Scientist: The target is the PpiC domain of the chaperone SurA from Xylella fastidiosa: ATEYHARHILVRITEKQKEAEAKAKIDTLRARIAGGADFQTVARESSEDANNSNQGGDLGWFPSDAFGADFGNHVKALADGNVSEPFRSAAGWHIVQRLG

The starting binder is this nanobody: EVQLVESGGGLVQAGGSLRLFCAASGFTSRSFITAWLRQAPGKRREWVADISSSGRTNYADSVKDRFTISRDNAKNTVSLQMNSLKPEDTAIYFCARTYGFLSDDDELEESDYQYWGQGTQVTVSS

Folding the sequences together gives this model.
């Protein structure tokens, strides 16, 4: 089965962090990475995915549909090493970096 | 191939202990949640406990303080230590796993789990 390796940053939409606030936050994080900040460091500081934030957002290798087909498609569209623009899922706003 | 295999079930006297193991193979990601669920005769399957990749654990009220879920990352196993067993704990115990993003507010239901073992029988005699 097709598998990908990626790391990600998640900003959640909650009662205290509505859509506009979450979008602004993920945009700020994306800009920091574009400006040269280390992806893993930004993930440890700011990612709201408790499963992997302490490990720099690392998801390990996963099947293409493990986190839903749409998430997998965003990873598939990236060349190795590349970082996505922010994108929305049911969980919130993501930035992903494909590693393989 | 992805596989979850439970072991450690058996017959035990009320008040006794058992330790269940869930061996995972074929999983290459570490962004998942693993759970134990159980199904008593004539009842719906119910959630018992879960553990995340970050080590966060949750327990059903009926087993809190008696059961402990834990992980051994080196052996890719999850275990359930069951102490002070009661006849009401008699059930088939299933290991289940899902990939997922986790926040402090997440509650997972049976339908959220993507992979299931075949179960191991625990019988507690009075």
């Amino acid at each position: 089965a097709t598998e990908y390796h990626a790391r990600h940053i998640l900003v959640r939409i909650t009662e205290k962090q509505k859509e506009a606030e979450a979008k602004a936050k993920i945009d700020t994080l994306r800009a920091r990475i574009a400006g040269g900040a280390d992806f893993q460091t930004v993930a440890r500081e700011s990612s709201e995915d408790a499963n992997n934030s302490n490990q720099g957002g690392d998801l390990g290798w996963f099947p293409s549909d493990a986190f839903g087909a749409d998430f997998g498609n965003h990873v598939k569209a990236l060349a190795d090493g590349n970082v996505s623009e922010p994108f929305r899922s049911a969980a919130g706003w993501h930035i992903v970096q494909r590693l393989g | 191939e992805v596989q979850l295999v439970e072991s450690g079930g058996g017959l035990v006297q009320a008040g006794g202990s058992l330790r269940l193991f869930c061996a995972a193979s074929g999983f290459t990601s570490r962004s998942f949640i693993t759970a134990w669920l159980r199904q008593a005769p004539g009842k719906r399957r119910e959630w018992v406990a879960d553990i995340s990749s970050s080590g966060r654990t949750n327990y059903a009220d009926s087993v809190k303080d008696r059961f402990t879920i834990s992980r051994d990352n080196a052996k890719n196993t999850v275990s359930l230590q069951m102490n002070s067993l009661k006849p009401e704990d008699t059930a088939i115990y299933f290991c289940a796993r899902t990939y997922g993003f986790l926040s402090d507010d997440d509650e997972l239901e049976e339908s959220d789990y993507q992979y299931w073992g075949q179960g191991t029988q625990v019988t507690v005699s009075s």

Where do they meet?

Colleague: The nanobody's CDR3 reaches a largely hydrophobic patch formed by target His8, Leu59, Phe67, Phe71 and His94, with Arg12, Asp49, Asn51 and Asn52 providing a polar rim. CDR1 lies along the target strand carrying Trp61, and CDR2 touches target Asn51. Numbering is sequential along each chain rather than following an antibody scheme. All structures and outcomes here are computed predictions, untested by experiment.

Scientist: What does G100V+F101L+L102G do in CDR3?

Colleague: This mutant ranks better than the start and becomes the incumbent, the design that later substitutions build on. Binder Leu101 keeps the phenylalanine's contacts with target His8, Phe67, Phe71 and His94, while trading Asp49 for Leu59. Binder Gly102 hydrogen-bonds through its backbone to target Asp49 and Asn51, where leucine bonded to Asp49 and Ala50. Binder Val100 loses glycine's backbone bond to target Asn51. Since the substitutions arrive together, none can be credited alone.

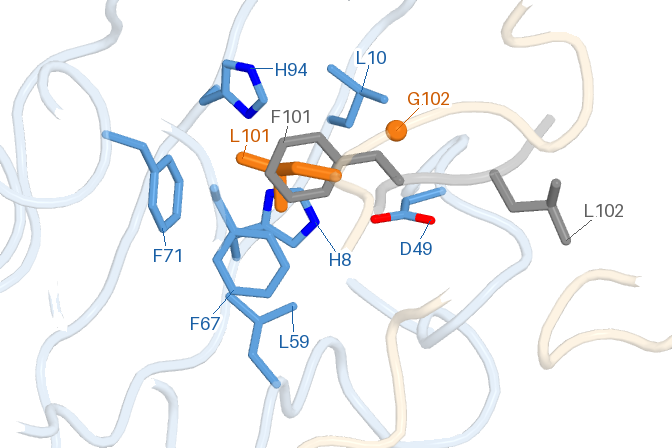
F101L and L102G are shown near target His8, Asp49 and Phe67, with old side chains gray, new ones orange and target residues blue. Throughout, dashed lines are the polar contacts of just the one model drawn; the text counts only contacts that most of the models share.

Scientist: What about S31N, in CDR1?

Colleague: It ranks better and is carried forward. Like serine, binder Asn31 hydrogen-bonds to target Asn52 and rests against Phe67, but it also bonds to Asp49 and touches Leu59. The longer amide plausibly suits this boundary between polar and hydrophobic surfaces. Contacts with target Glu3 and Arg12 also form elsewhere, so the gain may not be entirely local.

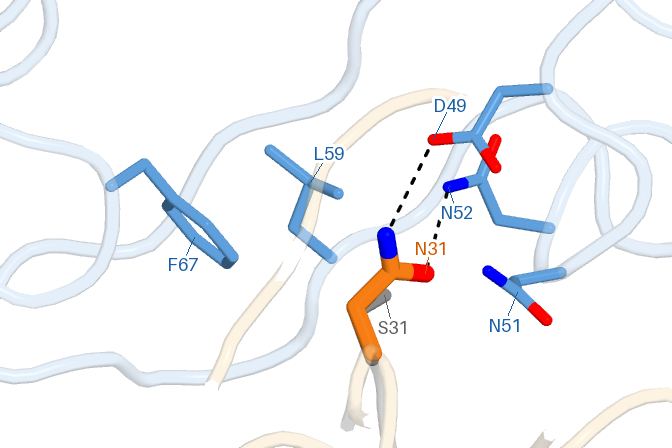
S31N is shown among target Asp49, Asn52, Leu59 and Phe67.

Scientist: How does V100A+S103D+Q114K fare, all in CDR3?

Colleague: It ranks about the same, so the incumbent stays. Binder Lys114 exchanges a hydrogen bond to the backbone of target Ala66 for a salt bridge with Asp65. Binder Asp103 gains a backbone bond to target Arg12, while binder Ala100, like valine, makes little contact. Losses elsewhere, including binder Asp106's salt bridge with target Arg12, may offset the gains.

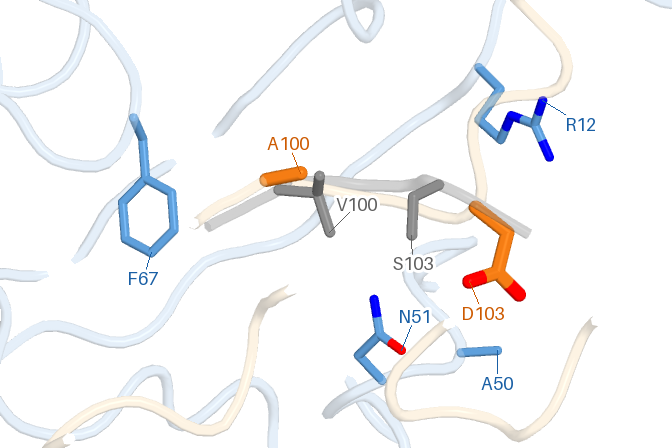
S103D and V100A appear beside target Arg12, Asn51 and Phe67.

Scientist: And G102E, in the same loop?

Colleague: The ranking hardly moves, and glycine is kept. Binder Glu102 forms a salt bridge with target Arg12 and lies against Leu10 and Asp49, but glycine's backbone bonds to Arg12 and Asp49 disappear. Binder Asp106 also loses its bridge to that arginine, so the new pairing may simply replace an old one.

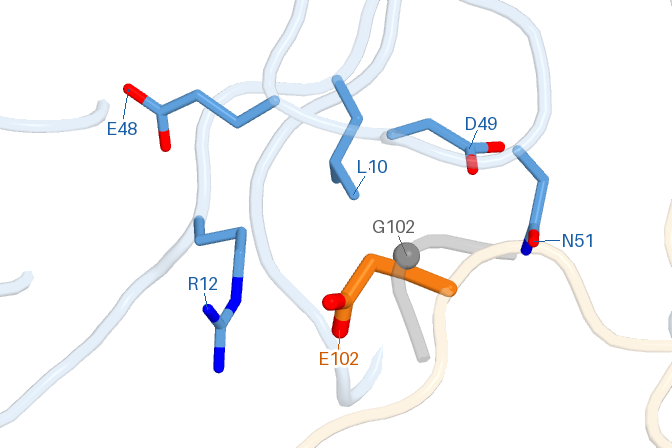
G102E is drawn with target Leu10, Arg12 and Asp49.

Scientist: What happens with N31K in CDR1?

Colleague: That mutant ranks far worse and is dropped. Binder Asn31 bonds to target Asp49 and Asn52, whereas the lysine mutant has no reliably predicted arrangement from which to read contacts. A long, charged chain may fit poorly beside target Leu59 and Phe67, even with an aspartate nearby, but that is only an inference.

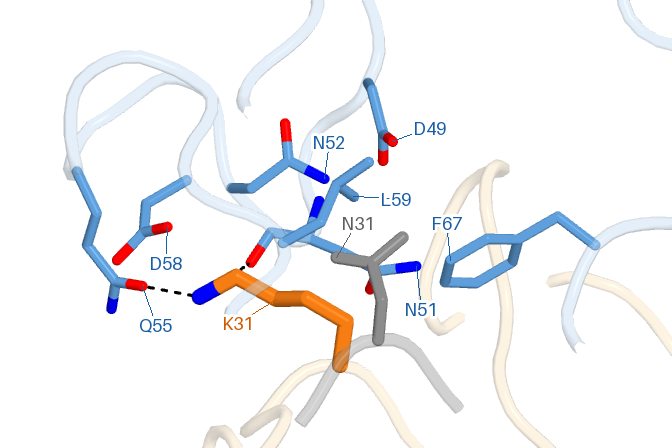
N31K is shown with target Asp49, Asn52, Leu59 and Phe67.

Scientist: And T28R, also in CDR1?

Colleague: It ranks better, giving a new incumbent. Binder Thr28 hydrogen-bonds to target Glu3, and arginine turns that into a salt bridge while still lying against target Trp61 and bonding to its backbone. A long, positive side chain seems well suited to an acid next to an aromatic ring. The improvement comes despite the loss of binder Asp106's bridge to target Arg12.

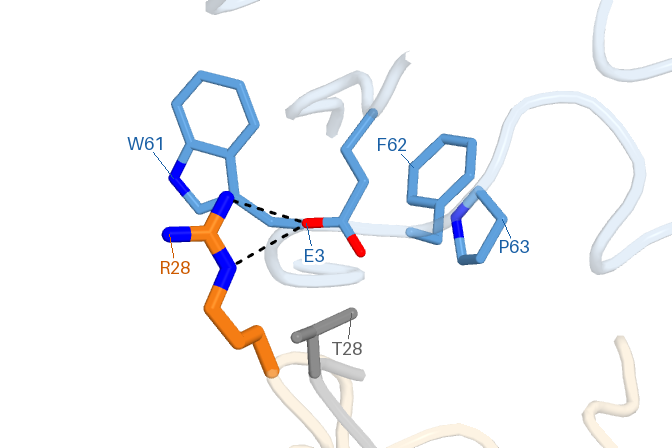
T28R appears next to target Glu3 and Trp61.

Scientist: What does Y99I do in CDR3?

Colleague: It ranks far worse, so tyrosine stays. Binder Tyr99 covers target Pro63, Ala66 and Phe67, and with isoleucine the complex cannot be modelled with confidence. Presumably a shorter, branched side chain cannot stand in for the broad ring, although it too is hydrophobic.

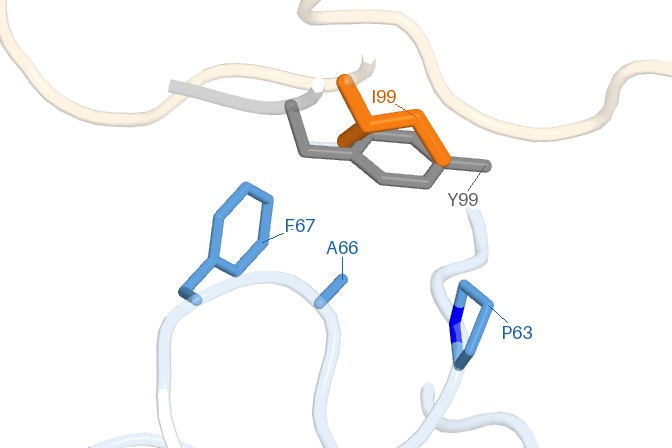
Y99I is drawn against target Pro63, Ala66 and Phe67.

Scientist: How about L101Q, further along that loop?

Colleague: This one ranks slightly worse and is not kept. Binder Gln101 still meets target His8, Phe67 and Phe71, but lacks leucine's contacts with Leu59 and His94. A polar amide is probably a poorer match for this greasy patch, though the remaining contacts may limit the cost.

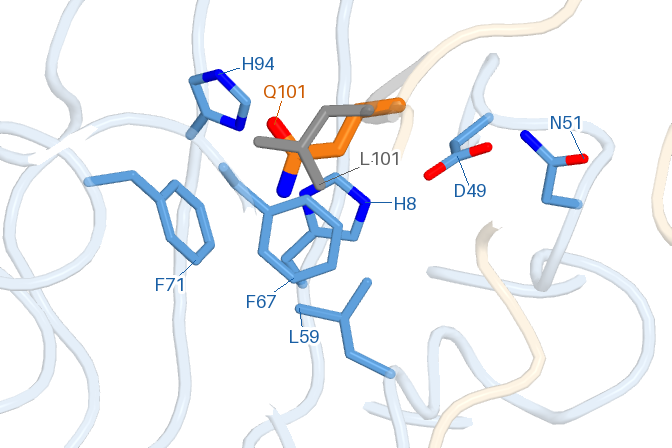
L101Q is shown among target His8, Leu59, Phe67, Phe71 and His94.

Scientist: What follows from R28D in CDR1?

Colleague: The mutant ranks worse, and arginine remains. Binder Asp28 puts a negative charge near target Glu3 in place of the salt bridge, and loses the contacts with target Trp61. Taken with threonine and arginine, this suggests that charge matters here, with positive ahead of neutral and negative disfavored.

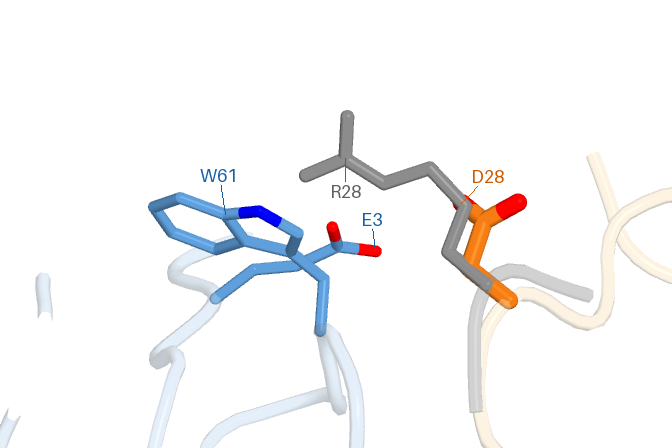
R28D appears beside target Glu3 and Trp61.

Scientist: And G102D in CDR3?

Colleague: It ranks level with the incumbent, which stays. Binder Asp102 gains a salt bridge with target Arg12 and touches Ala91, but gives up glycine's backbone bond to Asp49. As with glutamate, pairing with the arginine looks like an even exchange.

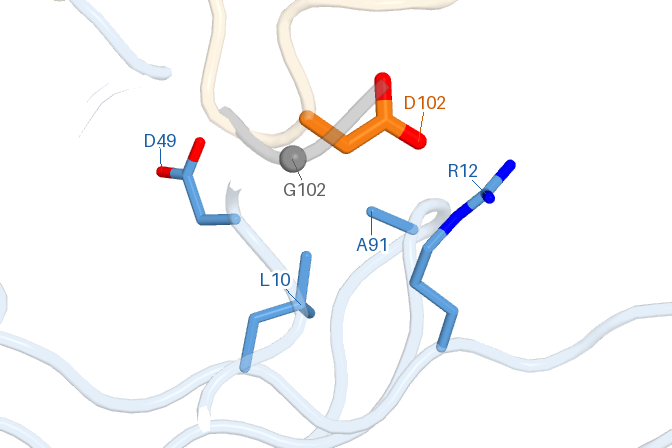
G102D is drawn with target Arg12, Asp49 and Ala91.

Scientist: What about L101W, next door?

Colleague: There is little change in rank, so leucine is retained. Binder Trp101 keeps all of leucine's partners and adds target Leu10 and Asp49, suggesting room for a larger ring. However, binder Ser29 loses its backbone bond to target Trp61, and binder Asn31 its bond to target Asp49. Those losses may cancel the extra packing.

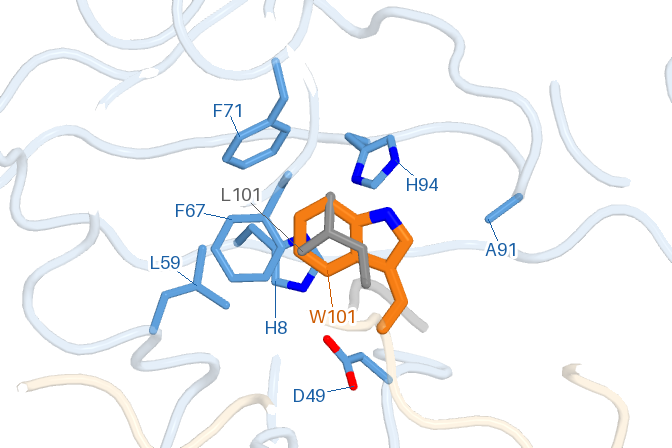
L101W is shown among target His8, Asp49, Leu59, Phe67 and Phe71.

Scientist: How does S103Y do, also in CDR3?

Colleague: It ranks about the same and is set aside. Binder Ser103 only grazes target Arg12, and tyrosine merely brushes Arg12, Asp49 and Asn51, so its ring seems to find little to grip. Elsewhere, binder Asp104 gains a salt bridge with target Arg12, while binder Asn31 loses its hydrogen bonds.

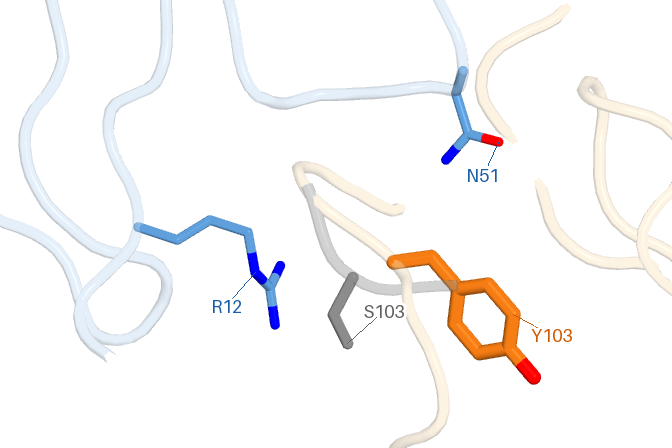
S103Y appears near target Arg12 and Asn51.

Scientist: And V100M in that loop?

Colleague: The rank is essentially unchanged, and valine stays. Binder Met100 makes the same glancing contact with target Asn51 and Phe67 as valine does. This side chain appears peripheral to the interface, so extra length buys little.

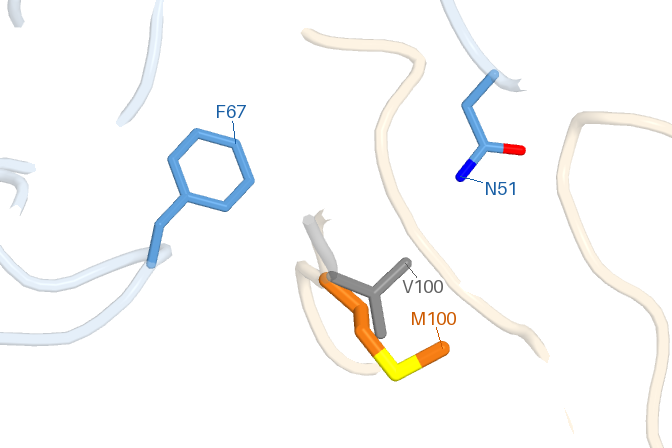
V100M is drawn beside target Asn51 and Phe67.

Scientist: What does the neighboring Y99G do?

Colleague: It ranks far worse and is discarded. Binder Gly99 makes a backbone hydrogen bond with target Ala66, but the ring's packing against Pro63, Ala66 and Phe67 is gone. Binder Val2 and Phe27 pick up contacts on that surface without rescuing the mutant. Together with isoleucine, this suggests that the tyrosine side chain is an anchor.

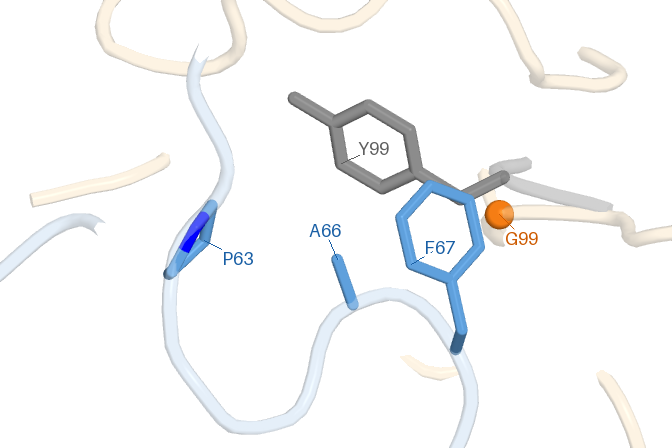
Y99G is shown with target Pro63, Ala66 and Phe67.

Scientist: Back in CDR1, what about N31L?

Colleague: Leucine ranks worse, leaving asparagine in place. Binder Leu31 still lies against target Leu59 and Phe67 and adds Asn51, but its side chain cannot hydrogen-bond to Asp49 or Asn52. Because leucine and asparagine are similar in size, the loss of polarity is a likely cause.

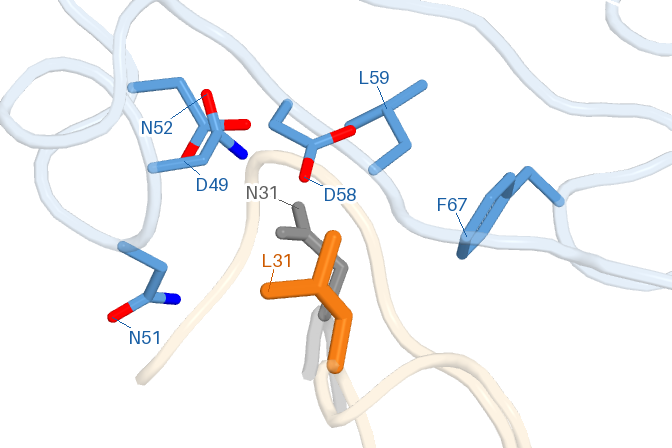
N31L appears among target Asp49, Asn51, Asn52, Leu59 and Phe67.

Scientist: How does S29F+N31S+L101F fare, spanning CDR1 and CDR3?

Colleague: The combination ranks worse and is not adopted. Binder Phe29 keeps the backbone bond with target Trp61 but loses serine's bond to the backbone of Leu59. Binder Ser31 keeps the bond to target Asn52 but not Asp49, and binder Phe101 lacks leucine's contact with target Leu59. Any of these could contribute, and this mutant cannot separate them.

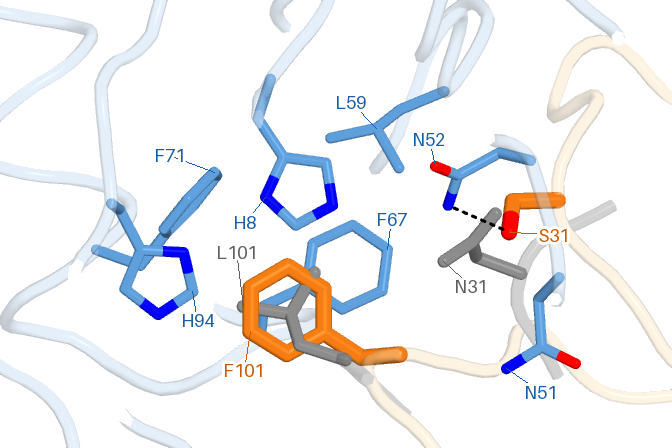
L101F and N31S are drawn with target His8, Asn52, Leu59 and Phe67.

Scientist: And N31S alone?

Colleague: It ranks about the same, so the incumbent holds. Binder Ser31 retains target Asn52 and Phe67 while losing Asp49 and Leu59. Binder Arg30 gains a salt bridge with target Asp58 and a hydrogen bond to Gln55, which may compensate. Asparagine's earlier advantage thus seems to depend on context, and N31S alone does not account for the preceding decline.

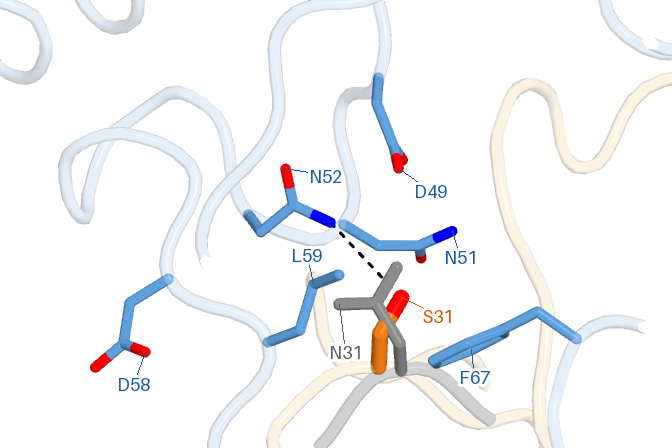
N31S is shown near target Asp49, Asn52, Asp58 and Phe67.

Scientist: What about N31S+G102K+D105A, which adds CDR3 substitutions to that?

Colleague: It ranks worse than the incumbent and is dropped. Binder Ser31 again keeps target Asn52 and Phe67. Binder Lys102 trades the backbone bond to target Asp49 for one to Asn51 and touches Ala91, while binder position 105 has no stable target contact before or after. Both CDR3 substitutions make the loop less negative, which may be unfavorable near target Arg12, but the contacts do not establish this or single out either one.

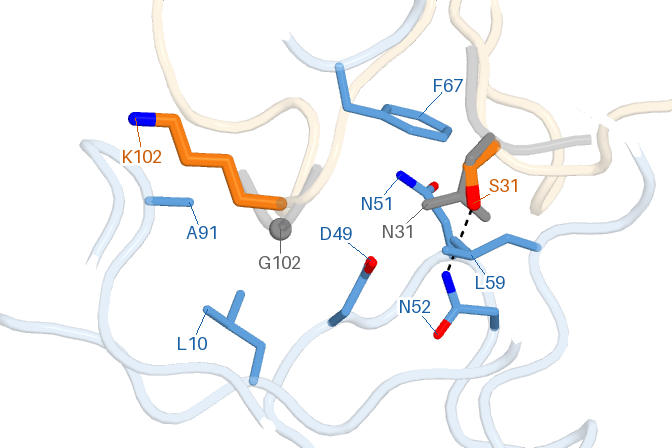
N31S and G102K appear with target Asp49, Asn51, Asn52 and Ala91.

Scientist: Which design comes out best overall?

Colleague: The one carrying T28R+S31N+G100V+F101L+L102G. It ranks far better than the start, and its interface is predicted with confidence. Its sequence is: EVQLVESGGGLVQAGGSLRLFCAASGFRSRNFITAWLRQAPGKRREWVADISSSGRTNYADSVKDRFTISRDNAKNTVSLQMNSLKPEDTAIYFCARTYVLGSDDDELEESDYQYWGQGTQVTVSS

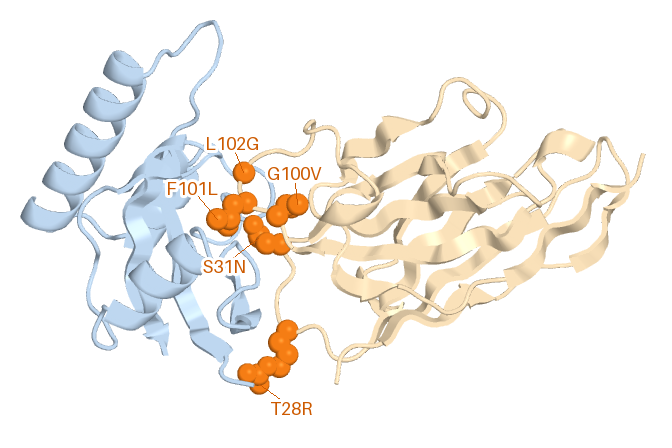
The whole final complex is shown with the target pale blue, the binder pale orange and side chains that differ from the start as orange spheres.

Scientist: So what does this target want from a binder?

Colleague: The predictions favor hydrophobic packing from CDR3, supported by polar contacts from CDR1. In CDR3, they favor tyrosine at binder position 99, across target Pro63, Ala66 and Phe67, and a hydrophobic side chain at 101 in the patch around target His8, Phe67 and Phe71. Leucine suffices there, and tryptophan does about as well.

In CDR1, they favor arginine at binder position 28, beside target Glu3 and Trp61, and a small hydrogen-bonding residue at 31, asparagine or serine, that reaches target Asn52. Binder Ser29 bonds to the target strand's backbone, although its contribution is never isolated.

Binder positions 100 and 103 appear tolerant, and 102 accepts glycine or an acid, with no net gain from a salt bridge to target Arg12. The predictions argue most strongly against isoleucine or glycine at binder position 99 and lysine at 31. They also disfavor leucine at 31, aspartate at 28 and, more mildly, glutamine at 101.